# Side-chain swaps in an antibody against a cytochrome c domain-containing protein

The starting design is an antibody Fv, with heavy (HC) and light (LC) variable domains, modelled against a cytochrome c domain-containing protein from Pseudomonadota.

Target: MKRPPARAMLFVLAAGAALENAAAGDRELGEYLSTECVTCHRASGAAQGIPKITGWPEDQFIAVMNAYKDKQRDNPVMQTIAGRLEAGDIAALAAYFRTQK

Starting design: VH: QVQLVQSGAEVKKPGASVKVSCKAFGYTFTDHSIHWVRQAPGQGLEWVGWIQLESGYTNYAQKFQGRVTMTRDTSISTAYMELSRLRSDDTAVYYCARLNHSFDGGEFLAYWGQGTMVTVSS VL: DIQMTQSPSSVSASVGDRVTIACRASQSVFYFLNWYQQRPGKAPQLLIYATDDLQSGVPSRFSGSGSGTDFTLTINSLQPEDFATYYCQQDLGASMTFGGGTKLEIK

Folding the sequences together gives this model.
């Protein structure tokens, strides 16, 4: 299979790589951070009243997490979790969970 | 069966305090927060605050800051709301309600106590 | 705080009528909108949660719709027991803000 010319490859890969890296970076950070979330937020959690958070629109996820962070929603576990996260962490988690089933 | 049973009606003079109880049955008391909602005669529902029953953490509506205290006794599955420095416009039915969660991330008050009428008059 | 505005404040209707009640939030609450029924002298009862999910035991003549800022409760084929006050309430944030209520009176 032929490789494109180095200059053309750099422009195409750089443009595509920059776009993919930016999206992958947010989702990669979100995937890394999600490890603690999925211990509780799994299908078996429904019987315990723990919501399914996969597939949420990013703006909805961010709004709910910020509501916990600001103590507007009254779950002490989620308030503690959200309190440890920075805005960038919440955005990364939102990007990750949006793509999950 | 989930049930919340509240203490009986109270008549108080301005400046006094009232403490309303809410006893829970049919579930693990500390698994759900208790919200307090009041309703003055002929008026709508007004959120007073909540208490997280395991931690004891509270959140009060700004209107009630400094006058309301919510507590609980987990050994008897009972939540309390105390309102101090009562005024005539504190005359209302006070409800306790249990917070429930839905699978889609919603929160709602599915189980309500019968209400406690508190009358403040000279 | 997220303000909830209900309209109308009261409505008169006959048994068998279709009634709609509107609720508007001052900012998006997504699907985090609940409806309660309160009959005279009784505690409120949950009718609908998450915009359109009926609570167990609620008759199918009740339905909810909407998203974001604009929501509707619909009662099809009004019954005598539906004579009550109806409240919307958001649960995204701002401490469970309720609408002002809509009193449904039988003609």
């Amino acid at each position: 299979m032929k490789r494109p010319p180095a200059r053309a490859m750099l422009f195409v890969l750089a443009a595509g790589a920059a776009l993919e890296n930016a999206a992958a970076g947010d989702r990669e950070l979100g995937e890394y951070l999600s490890t603690e979330c999925v211990t509780c937020h799994r299908a078996s959690g429904a019987a315990q009243g723990i919501p399914k958070i996969t597939g949420w629109p990013e703006d909805q996820f961010i709004a709910v997490m910020n509501a916990y962070k600001d103590k507007q929603r009254d779950n002490p576990v989620m308030q503690t979790i959200a309190g440890r996260l920075e805005a960038g962490d919440i955005a990364a988690l939102a990007a990750y969970f949006r793509t999950q089933k | 069966q989930v049930q919340l049973v509240q203490s009986g009606a109270e008549v108080k003079k301005p400046g006094a305090s009232v403490k309303v109880s809410c006893k829970a049955f049919g579930y693990t008391f500390t698994d759900h927060s208790i919200h307090w909602v009041r309703q003055a005669p002929g008026q709508g529902l007004e959120w007073v605050g909540w208490i997280q029953l395991e931690s004891g953490y509270t959140n009060y509506a700004q209107k009630f800051q400094g006058r309301v205290t919510m507590t609980r006794d987990t050994s008897i599955s009972t939540a309390y709301m105390e309102l101090s420095r009562l005024r005539s416009d504190d005359t209302a039915v006070y409800y306790c309600a249990r917070l429930n969660h839905s699978f889609d991330g919603g929160e709602f008050l599915a189980y309500w106590g019968q209400g406690t009428m508190v009358t403040v008059s000279s | 705080d997220i303000q909830m505005t209900q309209s109308p404040s009261s409505v008169s209707a006959s048994v068998g009528d279709r009634v709609t009640i509107a609720c508007r939030a001052s900012q998006s609450v997504f699907y985090f909108l609940n409806w309660y029924q309160q009959r005279p002298g009784k505690a409120p009862q949950l009718l609908i949660y998450a915009t359109d999910d009926l609570q167990s035991g609620v008759p199918s003549r009740f339905s909810g719709s909407g998203s974001g800022t604009d929501f509707t409760l619909t009662i099809n084929s009004l019954q005598p027991e539906d004579f009550a006050t109806y409240y919307c309430q958001q649960d995204l944030g701002a401490s469970m803000t309720f609408g002002g209520g809509t009193k449904l009176e039988i003609k």

Every structure and binding verdict here comes from computation, not experiment. Numbering is sequential along each chain. Antibody residues carry HC or LC, and unprefixed residues belong to the target.

The Fv gathers around a target loop running from Lys71 to Asn75. HC His35, HC Trp50 and HC Gln52 meet Asp74, while HC Glu107 and LC Asp91 form salt bridges with Arg73. LC Phe30, LC Phe32 and LC Leu92 cover a helical surface between Asp59 and Val64, and HC Phe103 lies against Ala46, Pro51 and Lys52. Each variant is built on the current lead, initially this design, and compared with it.

## Variant 1

Q: HC Ser102 grazes Pro51, HC Asp104 grazes Pro51 and Trp56, and HC Gly106 has no lasting contact. What do HC S102L, D104L and G106A do together?

A: They are computed to be unfavorable. The model cannot place this antibody reliably, so no contacts are available to explain the result.

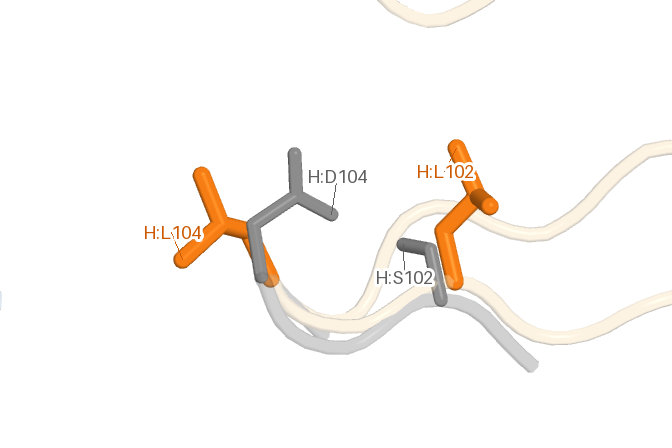
HC D104L and S102L, with old side chains gray and new ones orange; target residues, blue in close-ups, are too distant to appear here. In every panel, a dashed line is a polar contact in that particular model; the text goes by what most predictions agree on, which may be fewer bonds.

## Variant 2

Q: LC Gly93, in CDR-L3, only brushes Gln72. How does LC G93R fare?

A: It is far more likely to bind, by the model, and becomes the current lead. The arginine rests against Ala67 and Gln72 and forms a salt bridge with Asp70. Elsewhere, HC Ser33 gains a hydrogen bond to Asp74, and HC Tyr57 meets Lys71. A long, positive side chain probably suits this spot by covering surface that glycine leaves bare and reaching an acidic partner.

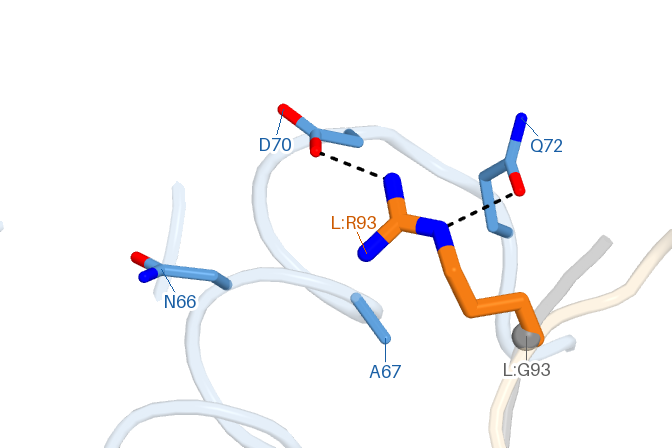
LC G93R with target Asn66, Ala67, Asp70 and Gln72.

## Variant 3

Q: In the current lead, HC Phe103 of CDR-H3 touches Ala46 and shares a backbone-to-backbone hydrogen bond with Lys52. What follows from HC F103I?

A: Predicted binding is about the same, and the swap is not kept. Isoleucine preserves both interactions, suggesting that a hydrophobic side chain can serve here without a ring.

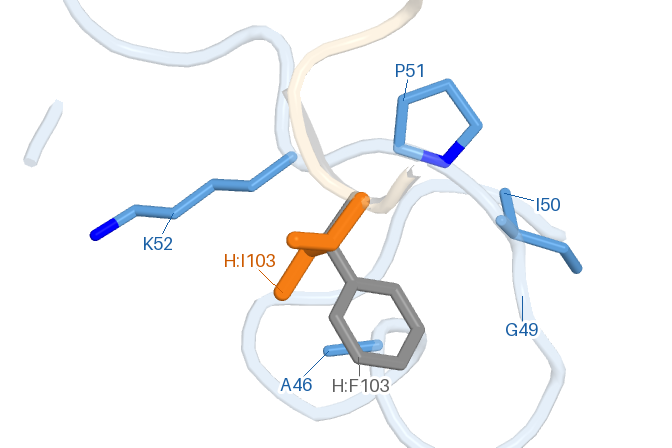
HC F103I with target Ala46, Pro51 and Lys52.

## Variant 4

Q: HC Tyr57, in CDR-H2, leans on Lys71. What is the effect of HC Y57F?

A: The swap is computed to be roughly neutral, so tyrosine stays. Phenylalanine also leans on Lys71, which implies that the hydroxyl adds little.

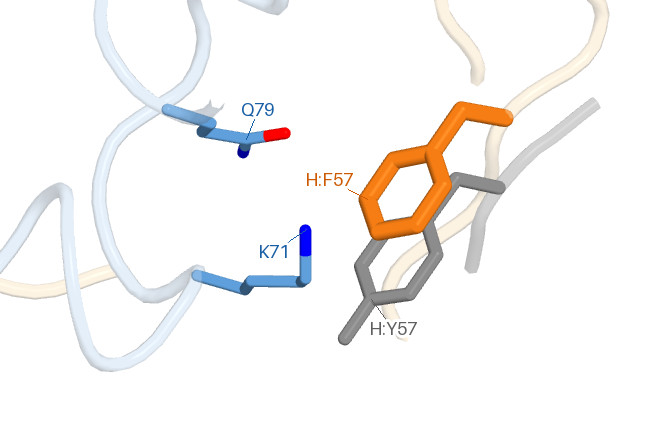
HC Y57F with target Lys71 and Gln79.

## Variant 5

Q: HC Trp50, in CDR-H2, sits against Asp74. How does HC W50N compare?

A: The model finds little difference, and tryptophan remains. Asparagine hydrogen-bonds to Asp74, while HC Gln52 gains its own bond to Asp74 and loses its packing against Pro76. The polar gains may offset the lost packing.

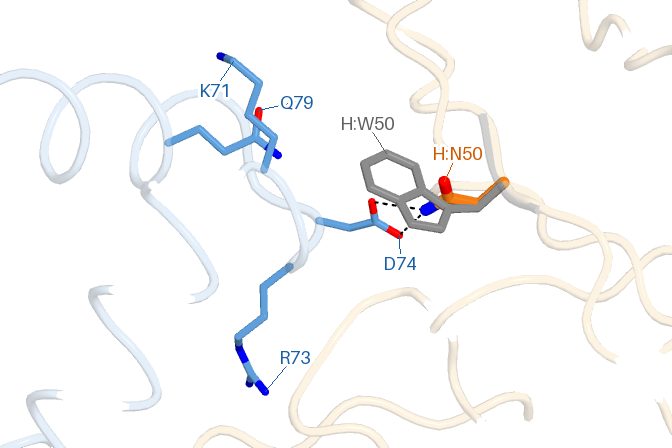
HC W50N with target Lys71, Arg73, Asp74 and Gln79.

## Variant 6

Q: HC Asp104, in CDR-H3, skims Pro51 and Trp56. What happens with HC D104N?

A: This variant is about as likely to bind, by the model, and is set aside. Asparagine skims the same residues, so the charge at this peripheral position seems unimportant.

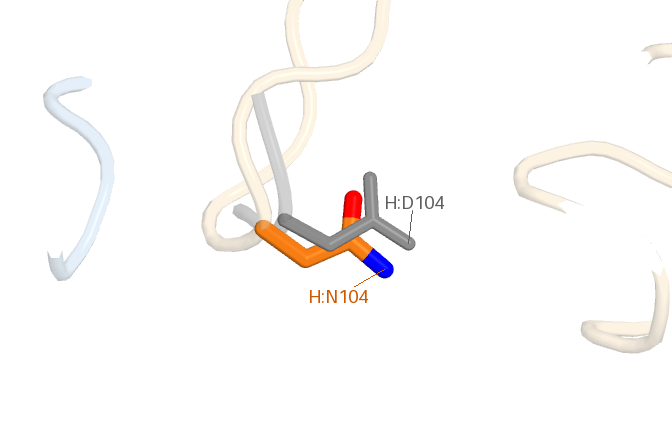
HC D104N, with no target residue near enough to draw.

## Variant 7

Q: LC Phe30, in CDR-L1, lies across Asp59, Gln60 and Ala63. What does LC F30H do?

A: It is computed to be unfavorable, and phenylalanine stays. Histidine reaches the same residues, but neighboring LC Tyr31 loses its hydrogen bond and packing with Gln60. The smaller, more polar ring may seat this loop less well on the helix.

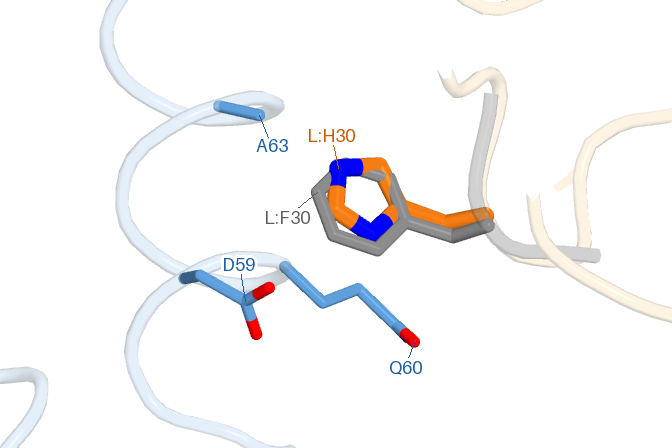
LC F30H with target Asp59, Gln60 and Ala63.

## Variant 8

Q: HC Ser102 brushes Pro51, HC Gly106 brushes Arg73, and LC Arg93 engages Ala67, Asp70 and Gln72. How do HC S102D, HC G106Q and LC R93Y fare together?

A: By the model, the variant is far less likely to bind. Tyrosine still covers Ala67 and Gln72 but lacks the Asp70 salt bridge, and LC Leu92 leaves Ala63. HC Asp102 finds no stable partner, while HC Gln106 only brushes Arg73. The missing charge pair is a plausible cause, though the HC swaps may contribute.

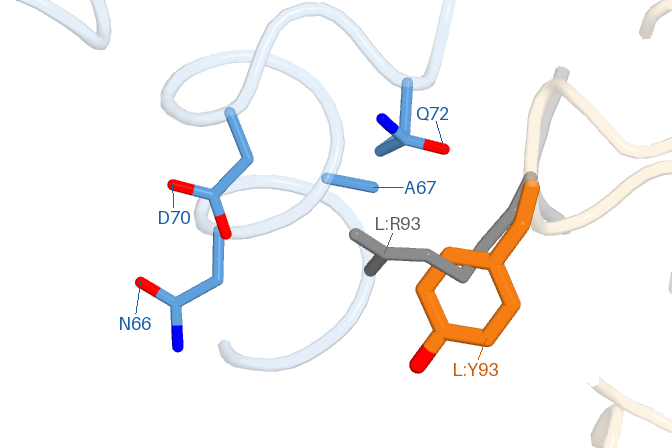
LC R93Y with target Asn66, Ala67, Asp70 and Gln72.

## Variant 9

Q: HC Ser33, in CDR-H1, hydrogen-bonds to Asp74. What comes of HC S33W?

A: The swap is computed to be unfavorable and is dropped. Tryptophan presses against Asp74 without the hydrogen bond. HC Trp50 also loses its packing there, and HC Asn59 loses its bond to the Lys71 backbone. The bulky ring probably crowds its neighbors.

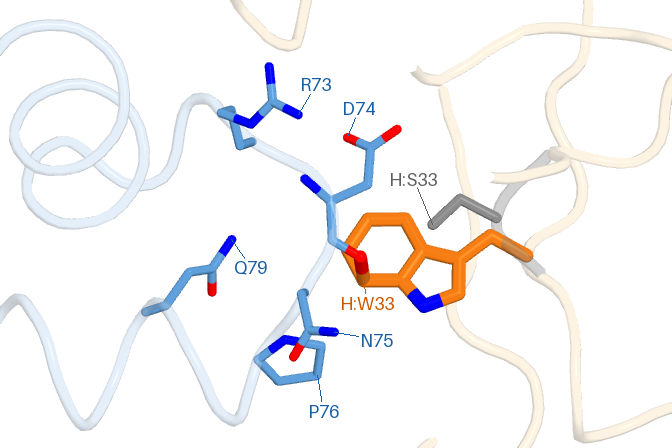
HC S33W with target Arg73, Asp74, Asn75, Pro76 and Gln79.

## Variant 10

Q: LC Met96, in CDR-L3, makes no consistent contact with the target. What is the effect of LC M96Y?

A: It is computed to be favorable, giving a new current lead. Tyrosine hydrogen-bonds to the Asp74 backbone. HC Trp50 adds packing against Gln72 and Arg73, and HC Gln52 gains a bond to Asp74, although LC Leu92 leaves Ala63. The rigid ring likely holds its hydroxyl within reach of the loop, offering a bond that methionine cannot.

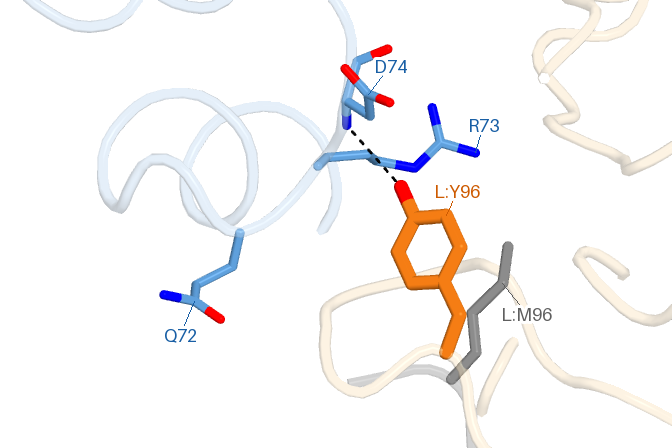
LC M96Y with target Gln72, Arg73 and Asp74.

## Variant 11

Q: HC Asn59 bonds to the Lys71 backbone, and LC Tyr31 rests on Gln60. HC Glu107 lies against Arg73 and Asp74, with a salt bridge to the former and a hydrogen bond to the latter's backbone. What do HC N59R, HC E107Q and LC Y31I do together?

A: The variant is more likely to bind, by the model, and all three swaps enter the current lead. HC Arg59 keeps the backbone bond and adds packing along Lys71 and Gln72. HC Gln107 gives up the salt bridge but still touches Arg73 and bonds to the Asp74 backbone. LC Ile31 only grazes Gln60, HC His101 loses a bond to the Asp74 backbone, and LC Phe32 loses contact with Arg73.

The added packing, and the removal of a negative charge beside Asp74, may outweigh these losses. No swap can be credited alone.

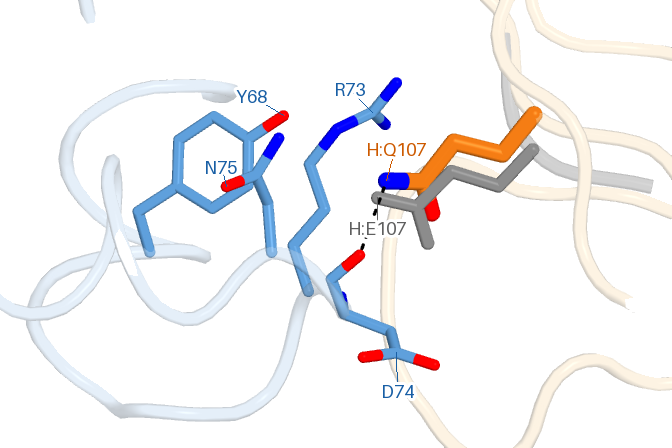
HC E107Q with target Tyr68, Arg73, Asp74 and Asn75.

## Variant 12

Q: HC Trp50 covers Gln72 through Asp74, HC Gln52 bonds to Asp74 and Gln79 and touches Pro76, and HC Arg59 holds Lys71 and Gln72. How do HC W50K, Q52K and R59H compare?

A: They are computed to be strongly unfavorable. HC Lys50 retains only the Asp74 packing, while HC Lys52 and HC His59 make glancing contacts with no hydrogen bonds. HC His35 and HC Leu99 lose Asp74, and HC Tyr57 loses Lys71. Positive charge near Asp74 apparently cannot replace a fitted network, though each swap's share is unknown.

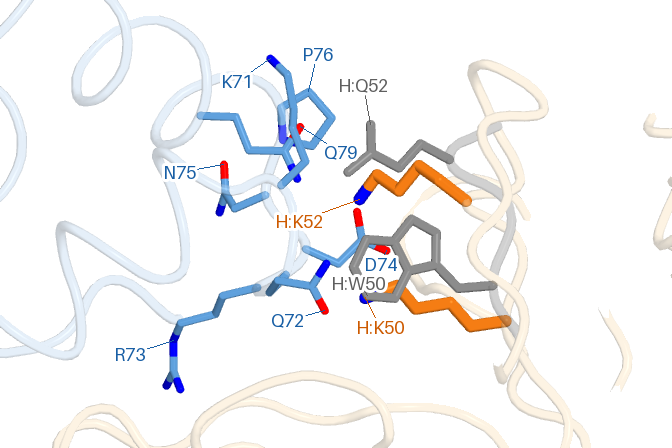
HC W50K and Q52K with target Lys71 through Pro76 and Gln79.

## Variant 13

Q: HC Ser33 bonds to Asp74, HC His101 rests on Gly49, and HC Asp104 skims Pro51 and Trp56. What follows from HC S33G, H101T and D104W?

A: Binding becomes less likely, by the model. HC Thr101 meets Pro51 and HC Trp104 meets Lys52, but HC Phe103 loses Pro51, and HC Gly33 hardly reaches Asp74. Removing the serine hydroxyl may be costly, although the CDR-H3 swaps could also be responsible.

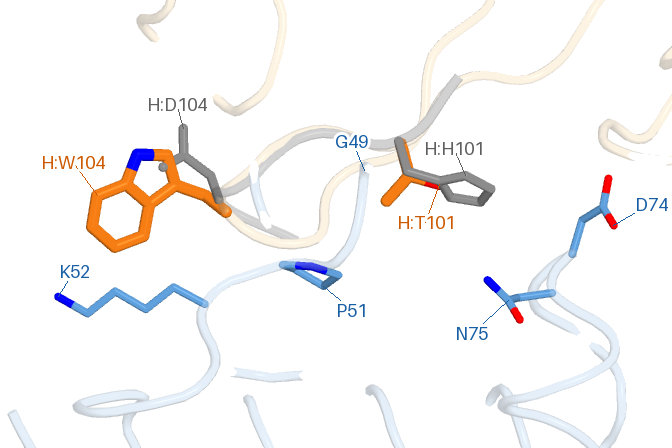
HC H101T and D104W with target Gly49, Pro51, Lys52, Asp74 and Asn75.

## Variant 14

Q: HC Leu99 sits against Asp74, HC Gly106 grazes Arg73, and LC Arg93 engages Ala67, Asp70 and Gln72. What happens with HC L99R, HC G106S and LC R93G?

A: The combination is computed to be highly unfavorable. No dependable placement emerges, so the new contacts are unknown. Reversing variant 2 probably hurts, but the HC swaps may add to the damage.

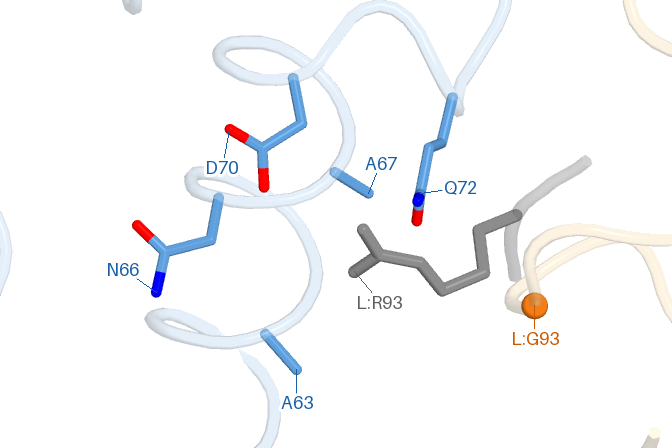
LC R93G with target Ala63, Asn66, Ala67, Asp70 and Gln72.

## Variant 15

Q: HC Asp104 skims Pro51 and Trp56, and LC Ile31 grazes Gln60. LC Leu92 lies against Val64 and bonds to Arg73 through its own backbone. How do HC D104Q, LC I31T and LC L92N fare?

A: The variant is less likely to bind, by the model. LC Asn92 keeps the backbone bond but loses Val64, LC Thr31 has no lasting contact, and HC Gln104 remains peripheral. HC Gln107 also loses its packing against Arg73. The lost hydrophobic contact with Val64 is a reasonable suspect, but it is not tested alone.

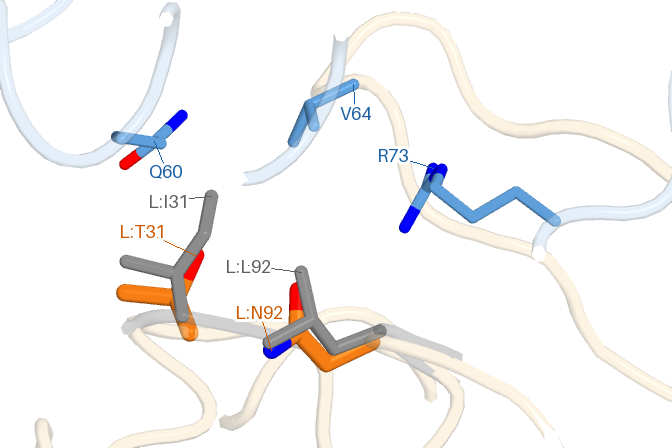
LC L92N and I31T with target Gln60, Val64 and Arg73.

## What this target wants

The best design overall is variant 11, which carries HC N59R and E107Q with LC Y31I, G93R and M96Y. By the model, it is far more likely to bind than the start, and its interface is predicted with confidence.

Final design: VH: QVQLVQSGAEVKKPGASVKVSCKAFGYTFTDHSIHWVRQAPGQGLEWVGWIQLESGYTRYAQKFQGRVTMTRDTSISTAYMELSRLRSDDTAVYYCARLNHSFDGGQFLAYWGQGTMVTVSS VL: DIQMTQSPSSVSASVGDRVTIACRASQSVFIFLNWYQQRPGKAPQLLIYATDDLQSGVPSRFSGSGSGTDFTLTINSLQPEDFATYYCQQDLRASYTFGGGTKLEIK

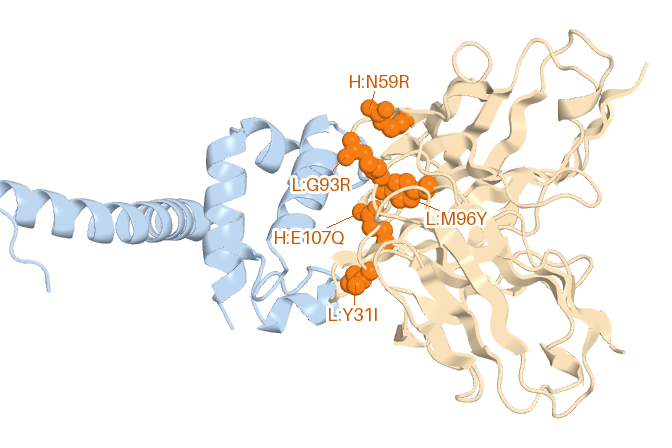
The final complex, with the target pale blue, the antibody pale orange and side chains that differ from the start as orange spheres.

Around the Lys71–Asn75 loop, the predictions favor well-placed hydrogen bonds backed by packing. HC Ser33, HC His35 and HC Gln52 bond to Asp74, while LC Tyr96 and HC Gln107 reach its backbone. LC Asp91 pairs with Arg73, and HC Trp50, HC Tyr57 and HC Arg59 lie along the loop.

On the helical surface, they favor a long, positive side chain at LC 93 facing Asp70, and phenylalanine over histidine at LC 30. Hydrophobic LC Phe32 and LC Leu92 cover Val64. There is latitude elsewhere: in the backgrounds tested, asparagine serves at HC 50 or HC 104, phenylalanine at HC 57 and isoleucine at HC 103.

The predictions argue against bulk at HC 33 and against giving up LC Arg93. On the weaker evidence of combined swaps, they also discourage lysines at HC 50 and HC 52, a polar residue at LC 92, and several hydrophobic swaps at once in CDR-H3.